# Design review: a nanobody against UPF0250 protein Q91_1753

The starting design is a 121-residue nanobody (VHH) for which modelling finds no reliable position on its target, the gammaproteobacterial UPF0250 protein Q91_1753.

Target sequence: MTDNPDDQHNALMDYPCEFTIKTMGLSNIEFDVIVVEIVRRHAPDLSENAVSSKFSKSKKYVSVSITLTAQNKQQMDAIYQDLTDCEHVLMSL

Starting design: EVQLVESGGGLVQPGGSLTLSCAASGSISRFWAMAWYRQAPGKKRELVAGIASFGYTHYMDSVKGRFTISRDNAKNSVYLQMNSLRAEDTAVYYCTATYEFTLDEEDFDYWGQGTLVTVSS

Structure prediction before any mutation:
């Protein structure tokens, strides 16, 4: 098996797999709602337990992490394309 | 322990350009985020630009289109290209870094000593 977890994320992945999407936006908007809506377009059975959020220390920013069972590359590409297109998503990975 | 050292500050006329450099004493590839902050006399420190480990960038509104943040992992350096400088850009500029996924200055653990940029006729 691989000794390097980055190879699993940067190479051909064995779907389905567990994946965590991390995003960051401003805390003065409903950023978690925006991100969840984007992800749910492509993963409509996303549970409420899959979503966690954390304010930055000054509370100016909020990070939203979504853990899902990624079904295939097309699903993940679509999610990240929509995140990239969203002006409120300041960072994602 | 990584140390950050800024350079490239100086006196420049309005409309001019400067490139700030931030040299790290060790590898920057492990930082999740690096950023430039600035503090003008009598004002609070503010985020100017940030760059995440995978290339996403963020800019404060007043510098969008004029400033560009970049990183060079091979040289362990981060840069701030500043164009079309204005008097209100006068400040001490700080290079910062963190292992956290954040743009918040309170989450940044590593700070340089700063380099002064003065924009004056």
């Amino acid at each position: 098996m691989t000794d390097n977890p980055d190879d699993q994320h940067n190479a051909l992945m064995d779907y389905p797999c567990e994946f965590t999407i991390k995003t960051m936006g401003l805390s003065n908007i409903e950023f978690d709602v925006i991100v969840v809506e984007i992800v749910r377009r492509h993963a409509p059975d996303l549970s409420e337990n899959a979503v966690s959020s954390k304010f930055s220390k000054s509370k100016k920013y909020v990070s939203v992490s979504i853990t899902l069972t990624a079904q295939n590359k097309q699903q993940m590409d679509a999610i990240y394309q929509d995140l990239t297109d969203c002006e409120h998503v300041l960072m994602s990975l | 322990e990584v140390q950050l050292v800024e350079s490239g500050g100086g006196l420049v006329q309005p409309g001019g350009s400067l490139t700030l450099s931030c040299a790290a004493s060790g590898s920057i590839s492990r930082f999740w985020a690096m950023a430039w902050y600035r503090q003008a006399p009598g004002k609070k420190r503010e985020l100017v630009a940030g760059i995440a480990s995978f290339g996403y960038t963020h800019y404060m509104d007043s510098v969008k289109g004029r400033f560009t943040i970049s990183r060079d992992n091979a040289k362990n350096s981060v840069y701030l290209q500043m164009n079309s400088l204005r008097a209100e850009d006068t400040a001490v500029y700080y290079c910062t870094a963190t292992y956290e996924f954040t743009l918040d200055e309170e989450d940044f653990d590593y700070w340089g000593q700063g380099t002064l940029v003065t924009v004056s006729s």

All structures and binding effects here are computed, and none is measured. Numbering runs sequentially along each chain rather than by an antibody scheme. Every swap is in the binder, and each mutant is compared with the baseline, the best design up to that point.

## CDR2 and the target's C-terminal strand

F54N replaces a CDR2 phenylalanine whose contacts cannot be assigned in the starting design. The swap shifts predicted binding very favorably and is carried forward. N54 hydrogen-bonds to the backbone of target S92 and rests against target L93. A smaller side chain may let the loop settle beside this strand.

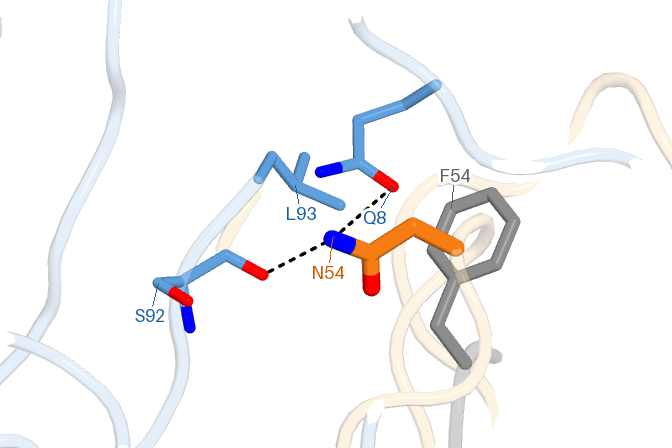
F54N beside target Q8, S92 and L93, with the old side chain gray, the new one orange and target residues blue. Throughout, dashed lines are the polar contacts of just the one model drawn; the text goes by what most predictions agree on, which may be fewer bonds.

Y56S removes a ring that lies against target S92. This mutant is expected to bind far more avidly than the baseline and takes its place. The new serine hydrogen-bonds to the backbone of that same residue, though relief from the tyrosine's bulk may matter more than the bond.

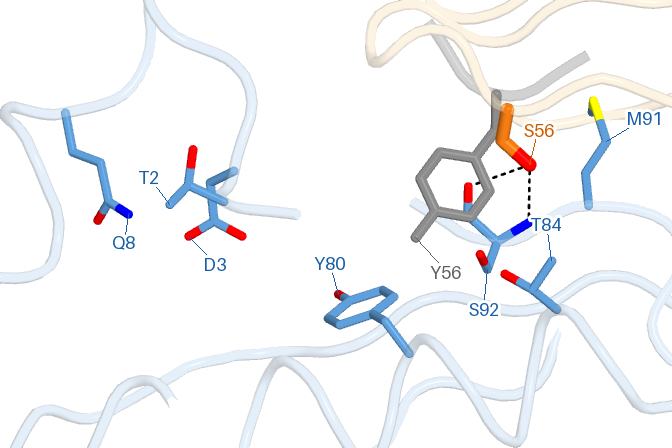
Y56S with nearby target residues, including M91 and S92.

## CDR3 and accompanying CDR1 and CDR2 positions

D104S changes an aspartate that hydrogen-bonds to target S56 and S58 and leans on target Y61. Once it is introduced, the modelled interaction weakens sharply, so D104 stays. Serine only grazes target S56 and Y61, probably lacking the reach and the paired acceptor oxygens that suit this serine- and lysine-rich loop.

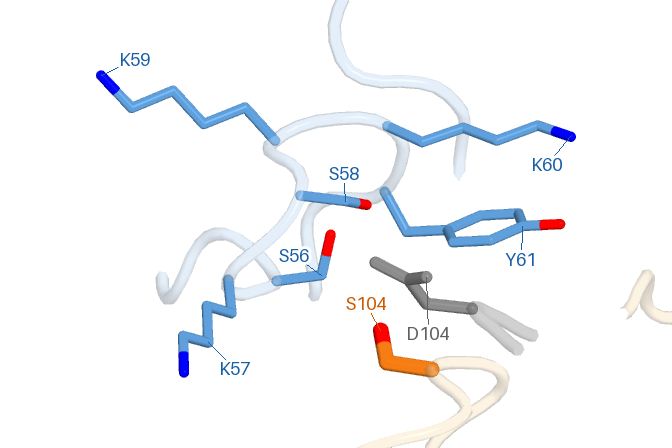
D104S beside target residues S56 through Y61.

S29R/F101T alters a CDR1 serine with no stable contact and a phenylalanine that spans target K22, T23, M24, M91, S92 and L93. Predicted affinity is far lower than the baseline's, and the pair is dropped. R29 finds no partner, and T101 meets only target S63. Losing the ring's broad nonpolar contact is the likelier cause, although the swaps are not tested separately.

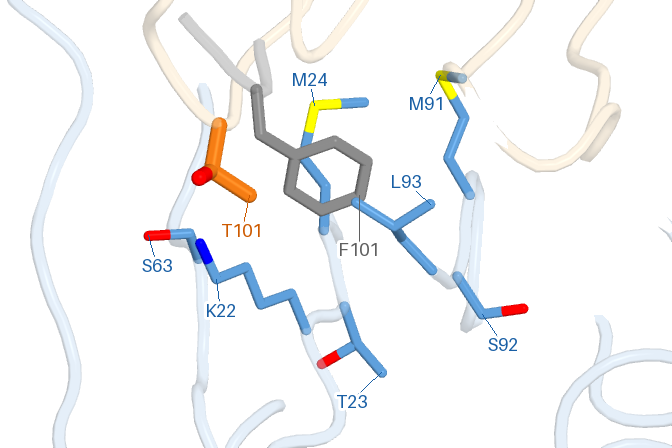
F101T among target K22 to M24, S63 and M91 to L93.

L103W enlarges a leucine nestled among target M24, Y61, L90 and M91. The binder's computed hold is much weaker, so leucine remains. Tryptophan keeps the other partners but loses target L90, while binder S56 and F101 both lose contact with target S92. The indole seems too large to fit without disturbing its neighbors.

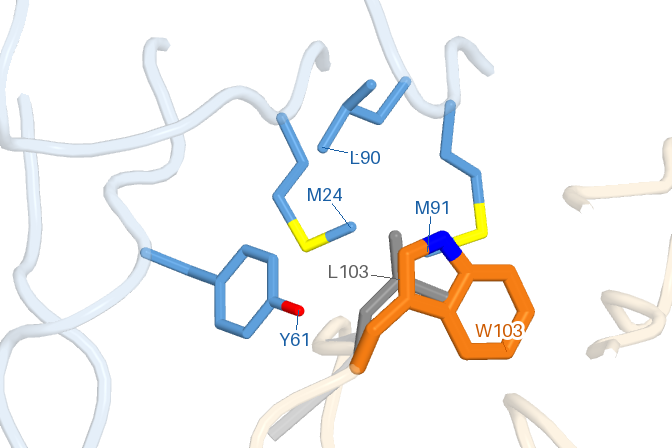
L103W among target M24, Y61, L90 and M91.

G50S/D104E changes a CDR2 glycine that skims target M91 and the aspartate bonded to target S56 and S58. With both swaps made, recognition is predicted to deteriorate greatly, and neither is kept. S50 still skims target M91 and E104 keeps those bonds, but its contact with target Y61 goes, as do those of binder S56 and F101 with target S92. Either the longer acid or the added side chain at 50 could be displacing the binder.

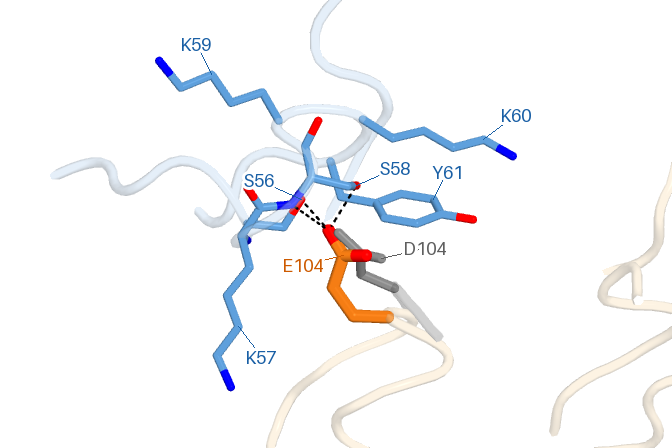
D104E beside target residues S56 through Y61.

## The interface rim and the CDR3 contact patch

S53I replaces a CDR2 serine in glancing contact with target L93. Placed in the baseline, it leaves predicted binding about where it was and is not adopted. Isoleucine sits more fully against target L93, but the added nonpolar contact apparently buys little.

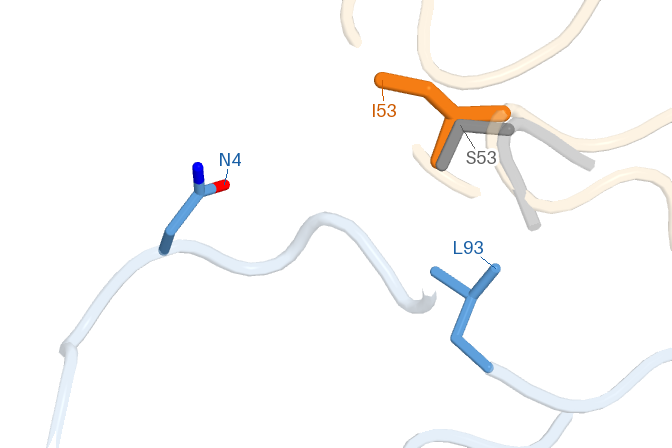
S53I near target N4 and L93.

S29A/L103W changes the noncontacting CDR1 serine and the leucine that touches target M24, Y61, L90 and M91. The mutant is expected to bind far less avidly than the baseline and is set aside. A29 makes no lasting contact, W103 again misses target L90, and binder S56 loses its bond to target S92. The tryptophan's effect alone is probably enough to explain this.

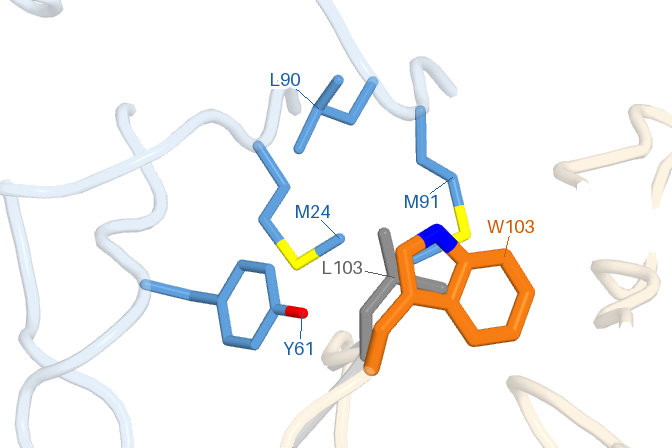
L103W, from the S29A/L103W mutant, with target M24, Y61, L90 and M91.

S29D puts a negative charge on the same noncontacting position. The computed interaction persists essentially unaltered, and the baseline stands. Aspartate also has no steady partner, which suggests that position 29 lies outside the working interface.

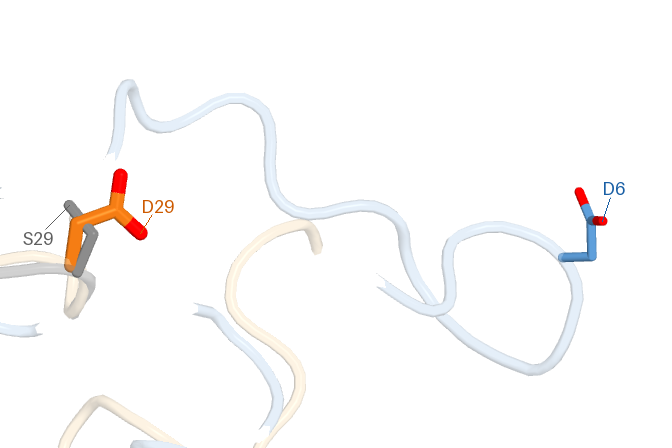
S29D with target D6.

W32K/T98A replaces a CDR1 tryptophan lying against target K22 and L93, and a CDR3 threonine without regular target contact. Predicted affinity is higher, and this mutant becomes the baseline. K32 touches target L93 but not K22, and A98 stays off the target. The contacts do not explain the gain, and neither swap can be credited alone.

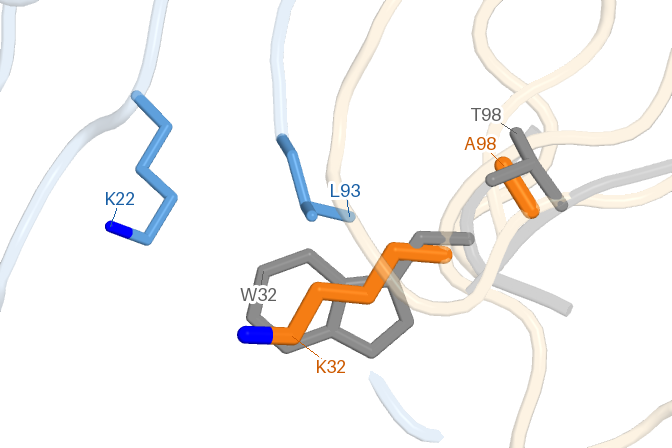
W32K/T98A with target K22 and L93.

N54T/L103W changes the asparagine that now touches target N4 and L93 and bonds to target S92, along with the leucine among target M24, Y61, L90 and M91. The modelled hold is far weaker, and the pair is discarded. T54 retains only target L93. W103 bonds to the backbone of target L90 but leaves target M24, and binder S56 and D107 lose their bonds to the target backbone. Tryptophan is again the main suspect, though threonine may contribute.

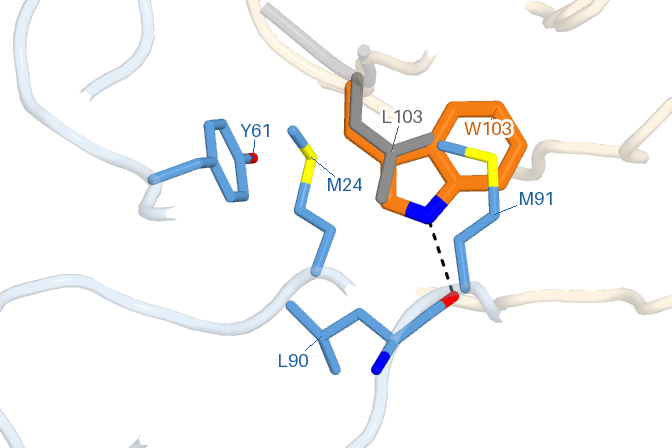
L103W, from the N54T/L103W mutant, with target M24, Y61, L90 and M91.

L103V/D104N shortens that same leucine and neutralizes the aspartate bonded to target S56, K57 and S58. Should both be made, recognition is expected to deteriorate steeply, so the baseline holds. The binder shifts, V103 keeps only target M24 and Y61, and N104 engages only target S56. Reduced nonpolar reach and lost charge are both plausible causes.

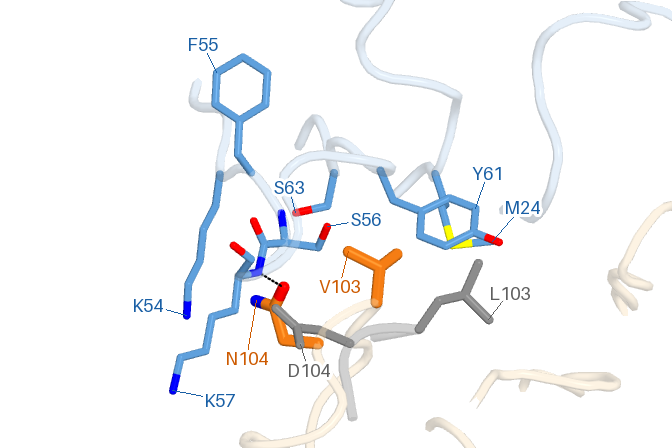
L103V/D104N near target M24, S56, K57 and Y61, with the old binder overlaid on the new pose.

T102K replaces a threonine that only brushes target M24 and M91. The swap shifts predicted binding very unfavorably and is rejected. Lysine finds no stable partner and the binder moves, with F101 losing target T23 and S92, and L103 trading target Y61 for F55. Threonine may shape the loop so that both its neighbors can sit properly.

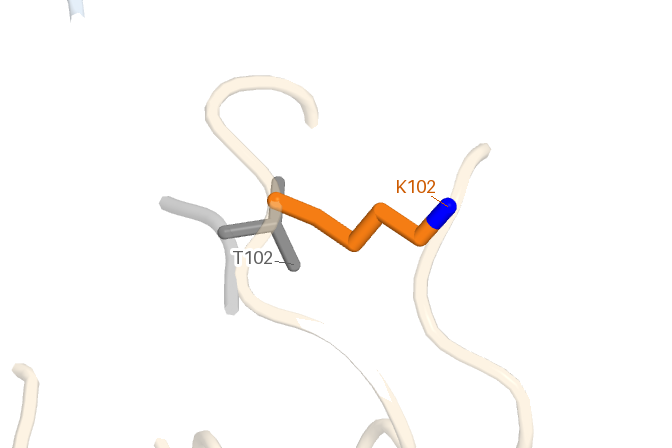
T102K with the old binder overlaid on the new pose and no target residue near enough to draw.

## Contacts along the target's strands and loops

S53A changes a serine that, in this baseline, makes a backbone hydrogen bond with target N4. The mutant is predicted to bind about as well as the baseline and is not retained. Alanine lightly touches target L93. Binder N54 loses its bond to target S92, perhaps offset by binder A52 and S56 settling against the same strand.

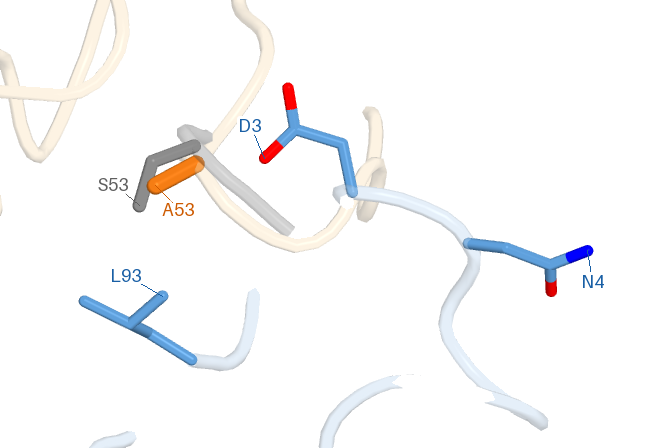
S53A near target D3, N4 and L93.

S56G removes the binder serine bonded to the backbone of target S92. Once glycine is in, the modelled interaction remains much the same, and serine stays. Glycine only grazes target M91 and S92, and binder N54 also loses its bond to the latter, while binder H58 gains one to the backbone of target L90. Small size therefore seems more important at 56 than the hydroxyl.

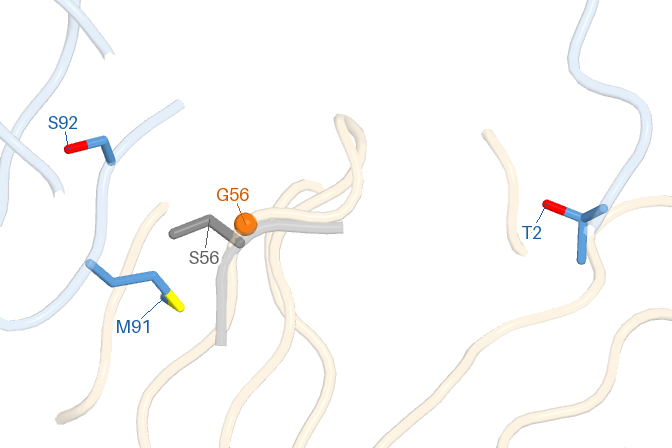
S56G near target T2, M91 and S92.

F101M replaces the ring spanning target K22 to M24 and M91 to L93. Computed affinity appears about the same, so F101 remains. Methionine preserves all those contacts except target M24, which suggests that a large nonpolar side chain can serve here without being aromatic.

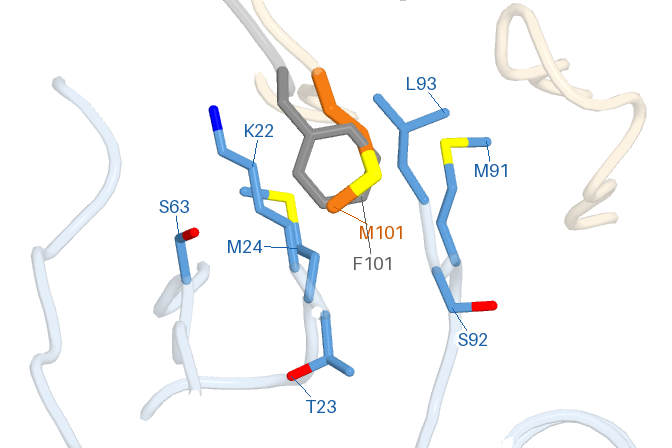
F101M among target K22 to M24, S63 and M91 to L93.

D107M replaces a CDR3 aspartate hydrogen-bonded to the backbone of target K57. The binder's predicted hold is essentially unchanged, and the swap is not taken up. Methionine lies along target S56 and K57, so either that contact compensates or the bond contributes little.

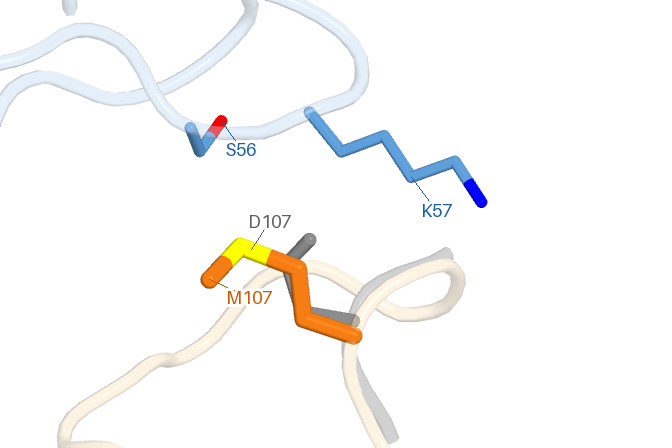
D107M beside target S56 and K57.

S53M/N54L changes the serine bonded to target N4 and the asparagine that touches target N4 and L93 and bonds to target S92. With both made, recognition is expected to continue about as before, and the baseline is kept. M53 brushes target L93, L54 rests on target Q8 and L93, and binder S56 closes against target S92. The asparagine's bond looks dispensable, so F54N may help mainly by removing the ring.

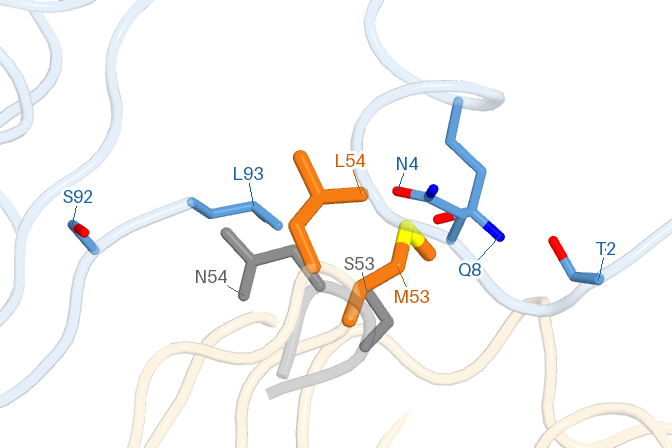
S53M/N54L near target N4, Q8, S92 and L93.

## The whole interface

The best design of the series is W32K/F54N/Y56S/T98A. It has a confidently modelled interface and is predicted to bind far better than the start.

Final design: EVQLVESGGGLVQPGGSLTLSCAASGSISRFKAMAWYRQAPGKKRELVAGIASNGSTHYMDSVKGRFTISRDNAKNSVYLQMNSLRAEDTAVYYCTAAYEFTLDEEDFDYWGQGTLVTVSS

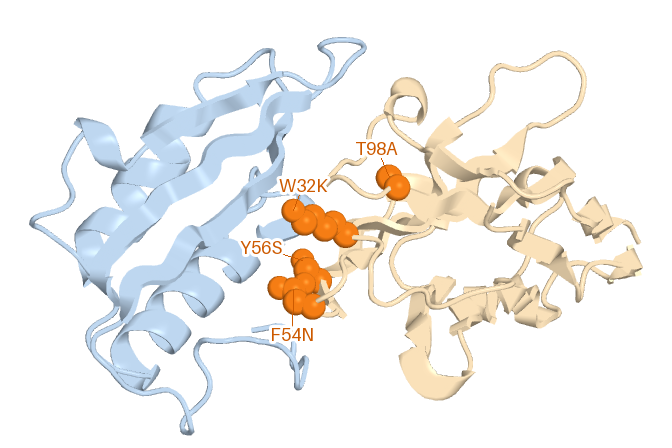
The final complex, with the target pale blue, the binder pale orange and side chains that differ from the start as orange spheres.

The predictions favor a binder anchored through CDR3. Position 101 needs a large nonpolar side chain, phenylalanine or methionine, across the target strands bearing K22 and M91. Leucine at 103 fits among target M24, Y61, L90 and M91, and aspartate at 104 engages the target's S56 to S58 loop. Threonine is best kept at 102, despite its slight contact.

Along the target's C-terminal strand, the predictions favor serine or glycine at binder position 56 and a medium-sized residue at 54, such as asparagine or, alongside M53, leucine. Binder K32 and A98 are supported only as a pair, while positions 53 and 107 tolerate the changes tried.

The choices to avoid are phenylalanine at 54, tyrosine at 56, lysine at 102, tryptophan at 103 and serine at 104. F101T, L103V, D104E and D104N also look unfavorable, though each is seen only in a double mutant.